# A nanobody against the helical face of a stress-response A/B barrel protein

The nanobody covered a mostly helical surface of a bacterial stress-response A/B barrel domain-containing protein. Hydrophobic side chains lay among polar and charged ones there, with a neighboring strand completing the site.

Target sequence: MIRHTVAFRLKHEVGSAEETSFLADALVLAKIPSVRNFEQLRQTSPKNDFTVGFSMEFDDQAGYDTYNLHPLHVAFVRDRWMPEVADFLEIDYTRL

Starting nanobody sequence: QVQLVESGGGLVQPGGSLRLSCAASGFEDDVFISMGLGWFRQAPGQGLEAVAAIRGWGGRTYYADSVKGRFTISRDNSKNTLYLQMNSLRAEDTAVYYCAASASWFVYSPEDVRYWGQGTLVTVSS

In silico complex, binder last:
Amino acid sequence: MIRHTVAFRLKHEVGSAEETSFLADALVLAKIPSVRNFEQLRQTSPKNDFTVGFSMEFDDQAGYDTYNLHPLHVAFVRDRWMPEVADFLEIDYTRL
Amino acid sequence: QVQLVESGGGLVQPGGSLRLSCAASGFEDDVFISMGLGWFRQAPGQGLEAVAAIRGWGGRTYYADSVKGRFTISRDNSKNTLYLQMNSLRAEDTAVYYCAASASWFVYSPEDVRYWGQGTLVTVSS
Repeated sequence: MIRHTVAFRLKHEVGSAEETSFLADALVLAKIPSVRNFEQLRQTSPKNDFTVGFSMEFDDQAGYDTYNLHPLHVAFVRDRWMPEVADFLEIDYTRL
Repeated sequence: QVQLVESGGGLVQPGGSLRLSCAASGFEDDVFISMGLGWFRQAPGQGLEAVAAIRGWGGRTYYADSVKGRFTISRDNSKNTLYLQMNSLRAEDTAVYYCAASASWFVYSPEDVRYWGQGTLVTVSS
């Protein structure tokens, strides 16, 4: 099992219509067959400048690779992520 | 037919520079751009060593400690091409250099690689 997480900050203001639209479109990622337990999260720690998080799981590396190259993921990254995300940190995990 | 083709290898004196290129063809739209890319090298009698990597969609890069400050990896996504600028070359940089592409966003080790180039020889010698 791989836990894929990203913490990020949008170019949009927190609570804006633009943030709402971005997060609504991001739900397409949950439709990718290898994605399990997709969650959209509010980042609340004062120790960083990120505002939003995504979390999802894959059974194995093959599931992760399928997600990375999936047309829905590629399109979301090209059309929404690249133009609208100001900064992000990806942290992936496996169980200890 | 997916292909990665390296060019730019050759013989160079210590302290010299070379620029390696890796041209990708046969990928469907935007697939190559999403892949983590890297350069590996193999000196005679040695295993493969990761030299540098660049993330899918660009931005984040990683370098082996032995090449930091001397080598620069870059990608031109409009041309599906990966580059390695090698400056201040040393005798220990002599190796066959391989272009590598991973289905993941990053490539750190040979087992992460989905597609390999054929390799280009770099010889650093007086």

All structures and outcomes described here were predicted by computation, and none was measured experimentally.

In the starting model, CDR1 of the binder made a salt bridge from D30 to target R78 and a backbone hydrogen bond from S34 to target N68. In CDR2, R55 lay against target F88, and W57 covered target V77, R78 and M82. CDR3 residues A103, S104 and W105 met the target between Q61 and H73. Each mutant was built from and compared with the baseline, meaning the best design up to that point.

## CDR1 and the helical surface

Binder mutation I33→L was favored by the calculation and became the baseline. Neither side chain held a steady contact with the target, so direct contacts did not explain the gain. Nearby, binder S34 engaged target N68 more closely, while binder W105 exchanged its contacts with target N68 and H73 for a hydrogen bond to target Y64.

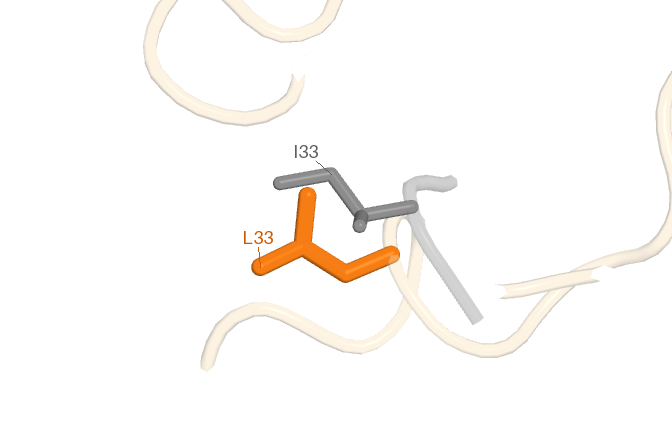
I33→L is shown with the old side chain gray and the new one orange; target residues, blue in the close-ups, are too distant to appear here. Throughout, dashed lines are the polar contacts of just the one model drawn; the text counts only contacts that most of the models share.

D29→Y + D30→F was predicted to be severely damaging. Binder D29 had only grazed target V74, whereas D30 had paired with target R78. The mutant could not be placed reliably on the target. Loss of the salt bridge was a plausible cause, but the two mutations were not separated.

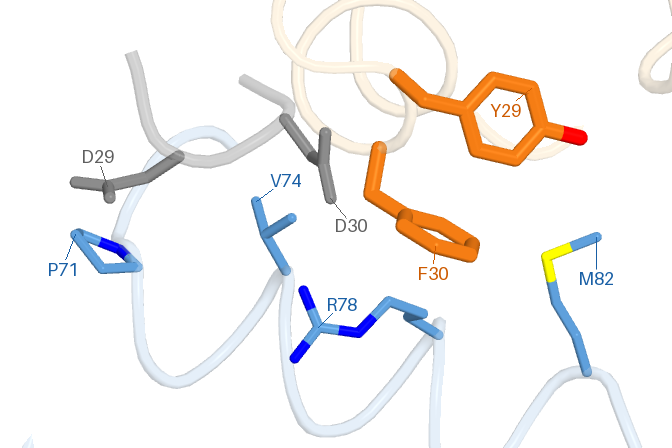
D29→Y + D30→F is shown with target P71, V74, R78 and M82.

Predicted binding was stronger with S34→V, which was carried forward. Valine kept the backbone hydrogen bond and packing at target N68 and added packing against target L69, V74 and V77. Its compact, nonpolar side chain probably suited this hydrophobic patch better than a hydroxyl did. Binder L33 also settled against target V77, R78 and M82, although binder W57 lost touch with R78.

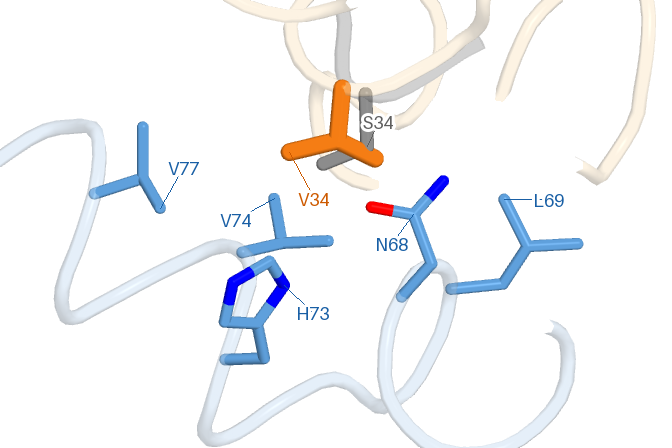
S34→V is shown with target N68, L69, H73, V74 and V77.

D29→G left the prediction essentially unchanged and was not kept. The aspartate had only brushed target V74 and R78, and glycine made no lasting contact, suggesting that this charge contributed little.

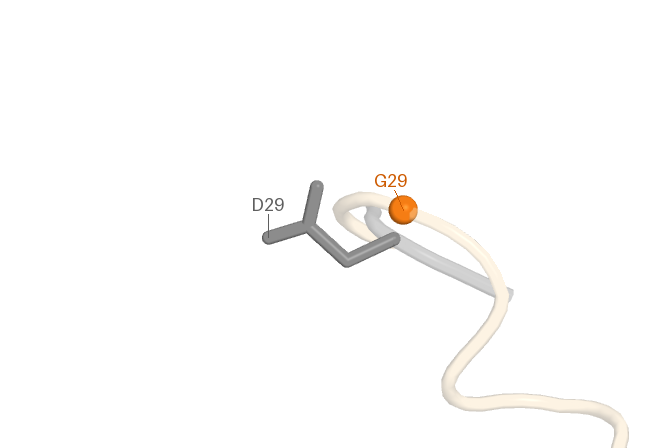
D29→G is shown, with no target residue near enough to be drawn.

The calculation strongly disfavored V34→L. Leucine retained the backbone hydrogen bond and still reached target V74 and V77, but it no longer packed against target N68 or L69. Binder L33 also lost target V77 and R78. The longer side chain may have fitted poorly and displaced its neighbor.

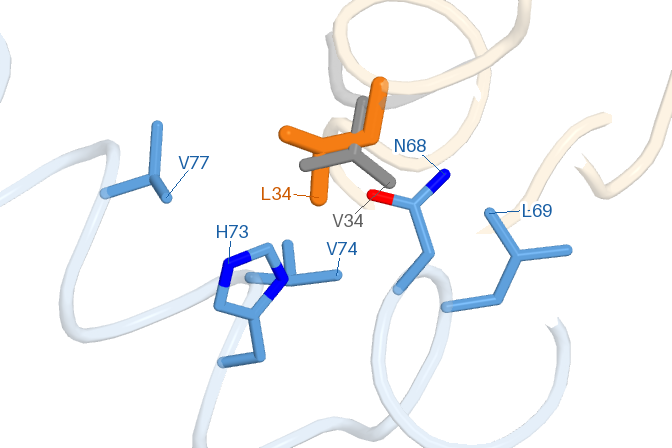
V34→L is shown with target N68, L69, H73, V74 and V77.

## CDR3 and the flanks of CDR1

In CDR3, W105→F was predicted to be advantageous and joined the baseline. Tryptophan had both packed against target Y64 and hydrogen-bonded to it, whereas phenylalanine kept only the packing. The hydrogen bond thus seemed dispensable. A smaller ring may have fitted more easily, though no new contact accounted for the gain.

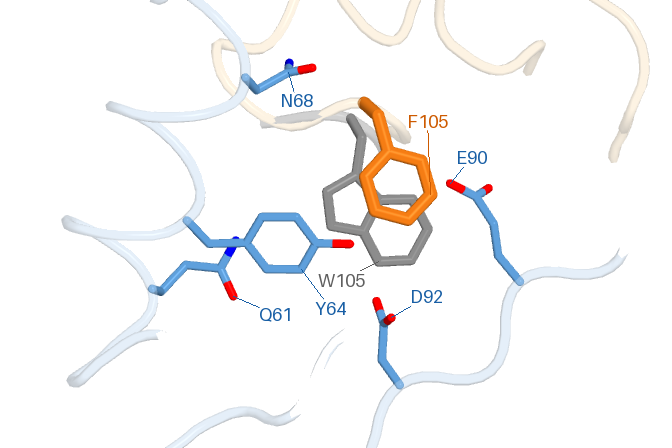
W105→F is shown with target Q61, Y64, N68, E90 and D92.

D29→N + S104→Q was favored, and both mutations were retained. In CDR1, N29 rested against target P71, where aspartate had made only glancing contact with P71 and V74. In CDR3, Q104 packed against target Q61, replacing serine's hydrogen bonds to Q61 and D65. Binder F105 gained contact with target E90, and binder L33 lost target V77. Neither mutation could be credited alone.

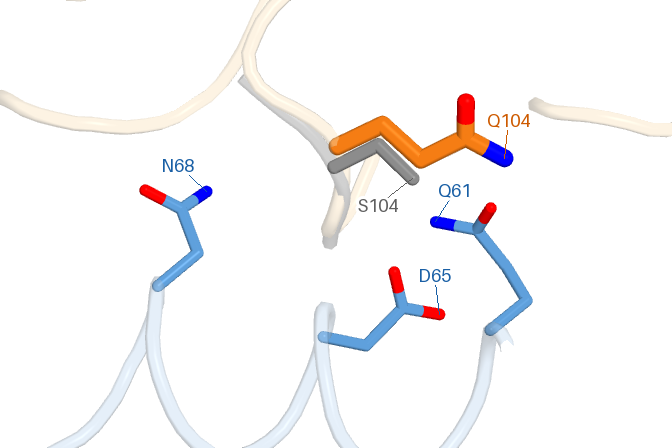
S104→Q is shown with target Q61, D65 and N68.

With L33→Y in CDR1, predicted binding was much weaker. Tyrosine lay against target R78 and M82 just as leucine had, so the contacts did not explain the drop. Its larger, rigid ring or polar hydroxyl may have been hard to accommodate.

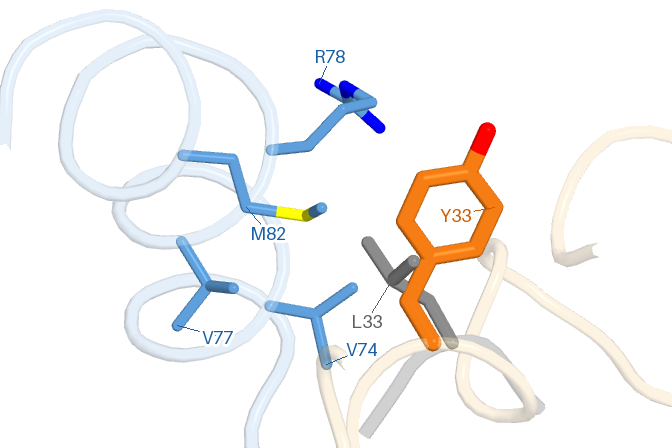
L33→Y is shown with target V74, V77, R78 and M82.

R114→K in CDR3 was predicted to be tolerated, with no clear gain, and the baseline kept arginine. That side chain had skimmed target D65 and L69, while lysine had no steady partner. Preserving the charge at a peripheral position apparently disturbed little.

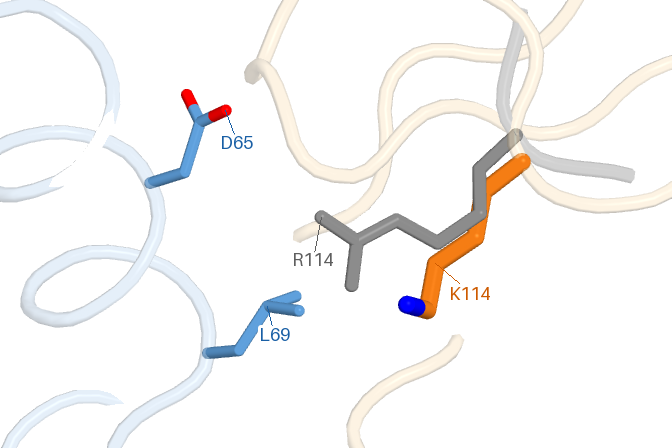
R114→K is shown with target D65 and L69.

## Around target Y64 and E90

F105→D was disfavored by the calculation. The binder's phenyl ring had packed against target Y64 and E90. Aspartate hydrogen-bonded to Y64 but placed a negative charge close to E90, and repulsion together with lost packing probably outweighed that bond.

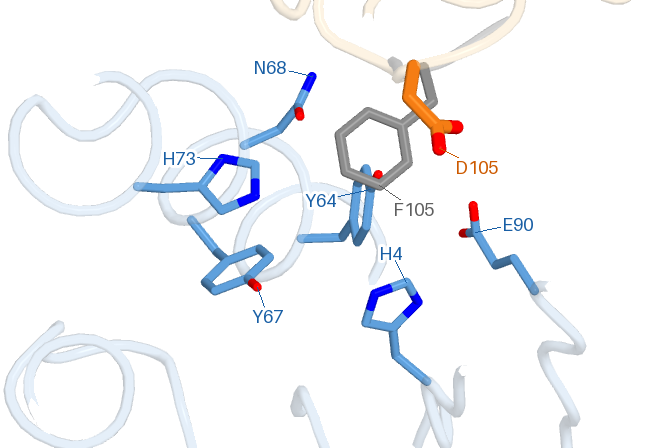
F105→D is shown with target residues including Y64, N68 and E90.

For F105→G, predicted binding was weaker than for the baseline. Glycine gave up the packing against target Y64 and E90 and scarcely reached target N68. Elsewhere, binder L33 regained target V77, while binder W57 left target M82, touched target H4 and made a backbone hydrogen bond to target W81. Removing the ring appeared costly even without introducing a charge.

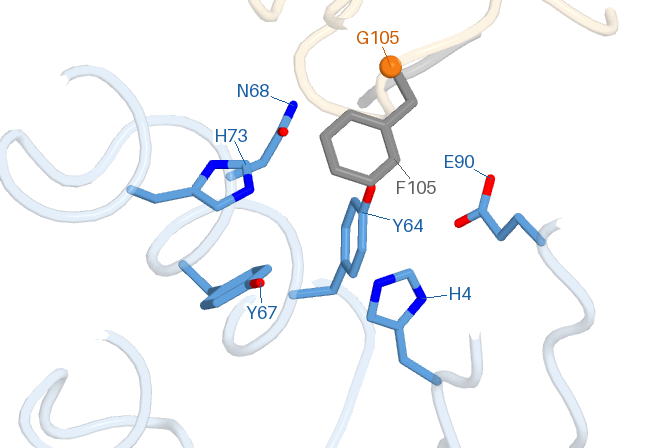
F105→G is shown with target residues including Y64, N68 and E90.

V31→I + F105→G was predicted to be damaging. In CDR1, isoleucine lay against target L69 as valine had. G105 only grazed target Y64 and N68, and binder L33 and W57 changed partners as they had with glycine alone. The missing ring was the likely cause, and the larger residue at position 31 did not make up for it.

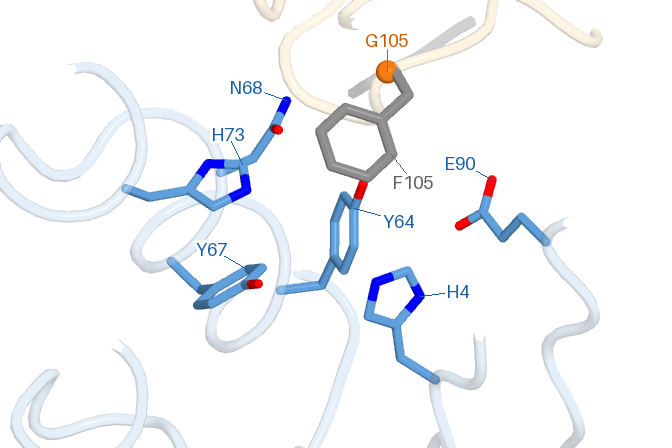
F105→G from the double mutant is shown with target H4, Y64, Y67, N68, H73 and E90.

## The hydrophobic center and its rim

V34→W was heavily disfavored. Valine had nestled among target N68, L69, V74 and V77, but the tryptophan mutant yielded no dependable bound arrangement. As with leucine, the side chain was probably too large for the space.

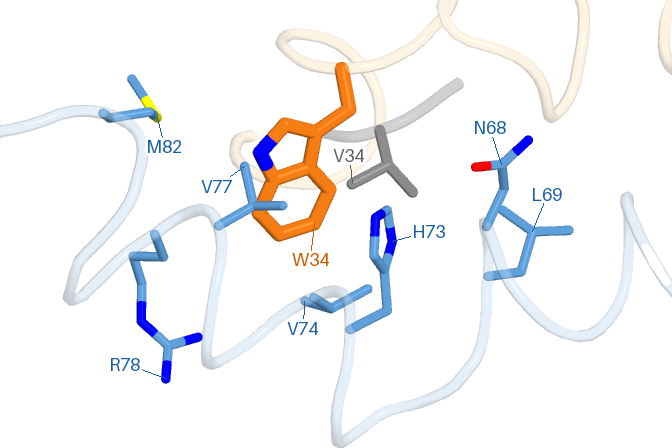
V34→W is shown with target residues including N68, L69, V74 and V77.

Predicted binding fell sharply with N29→L. Leucine lost asparagine's contact with target P71 and found no replacement, and the salt bridge from binder R55 to target E90 disappeared. Since glycine had been tolerated here in an earlier baseline, the lost P71 contact seemed an incomplete explanation. A bulky nonpolar residue may have suited this part of CDR1 poorly.

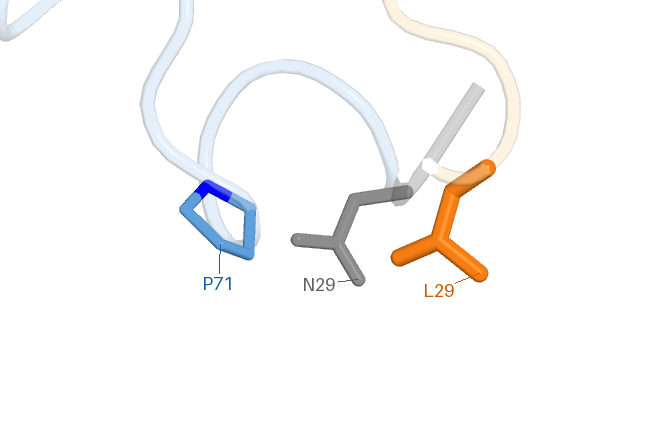
N29→L is shown with target P71.

In CDR2, W57→I was predicted to be highly damaging. Tryptophan had spanned target V77, W81, M82 and F88. Isoleucine reached all of these except W81, and binder L33 regained target V77. The broad indole ring probably covered this hydrophobic surface in a way that a smaller aliphatic group could not.

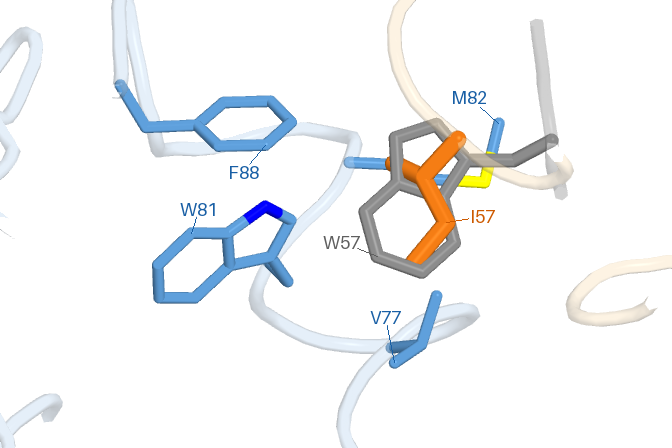
W57→I is shown with target V77, W81, M82 and F88.

The calculation disfavored L33→I + R60→K. Isoleucine kept target R78 but exchanged target M82 for V74, while neither residue at CDR2 position 60 made steady contact. The result agreed with the earlier preference for leucine at position 33, although an effect of the lysine could not be excluded.

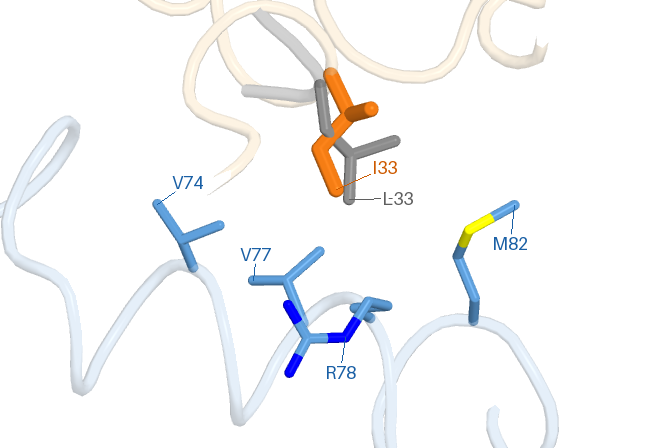
L33→I is shown with target V74, V77, R78 and M82.

V34→Y + R60→S gave far weaker predicted binding, and the mutant's placement on the target was uncertain. Binder R60 had lacked a steady partner, whereas V34 had occupied the patch around target L69 and V74. The leucine and tryptophan results pointed to crowding by tyrosine, though this pair did not isolate it.

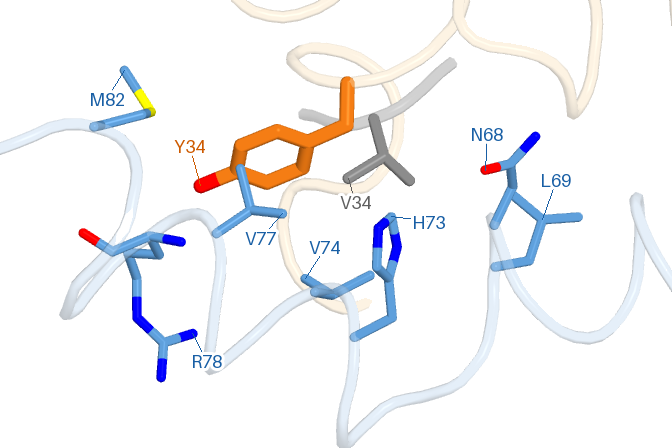
V34→Y is shown with target residues including N68, L69, V74 and V77.

N29→S + A103→F was strongly disfavored. Serine lost the contact with target P71. In CDR3, phenylalanine preserved alanine's backbone hydrogen bond to target N68 and its packing against L69, but lost D65. CDR2 contacts shifted too, with R55 packing against target E90 instead of F88, and W57 against target H4 instead of M82. Bulk at position 103 may have tilted the binder, but either mutation could have contributed.

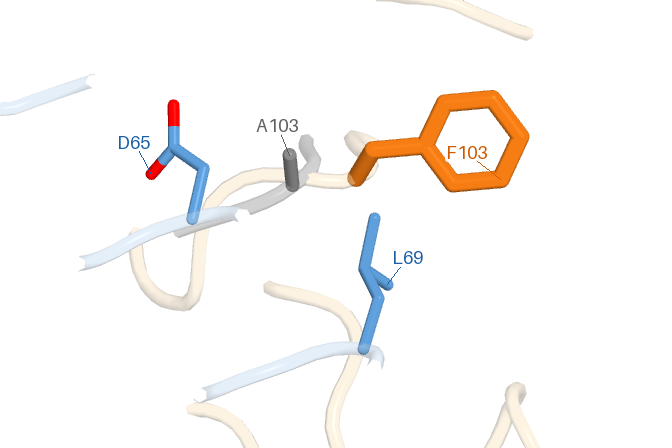
A103→F is shown with target D65 and L69.

## The whole interface

The best design of the series carried D29→N + I33→L + S34→V + S104→Q + W105→F. The calculation favored it over the start by a large margin, and its interface was predicted with confidence.

Final nanobody sequence: QVQLVESGGGLVQPGGSLRLSCAASGFENDVFLVMGLGWFRQAPGQGLEAVAAIRGWGGRTYYADSVKGRFTISRDNSKNTLYLQMNSLRAEDTAVYYCAASAQFFVYSPEDVRYWGQGTLVTVSS

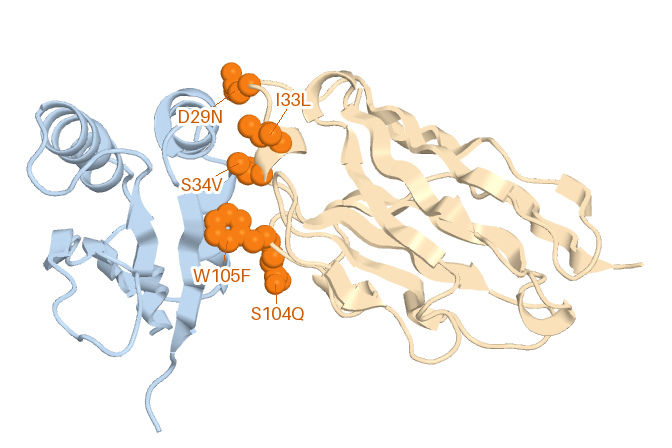
The final complex is shown with the target pale blue, the binder pale orange and the side chains that differ from the start as orange spheres.

Overall, the predictions favored hydrophobic side chains matched in size to each part of the target. At binder position 34 they preferred valine, packed among target L69, V74 and V77 with its backbone bonded to N68. They favored leucine at 33 against target R78 and M82, tryptophan at 57 across target V77, W81, M82 and F88, and phenylalanine at 105 against target Y64 and E90.

Around this core, the favored design had salt bridges from binder D30 to target R78 and from binder R55 to target E90, along with a small alanine at 103, though none of these positions was varied alone. Binder N29 and Q104 were favored as a pair.

The predictions argued against side chains larger than valine at binder position 34, tyrosine or isoleucine at 33, leucine at 29, and removal of the aromatic ring at 57 or 105, including its replacement by an acid beside target E90.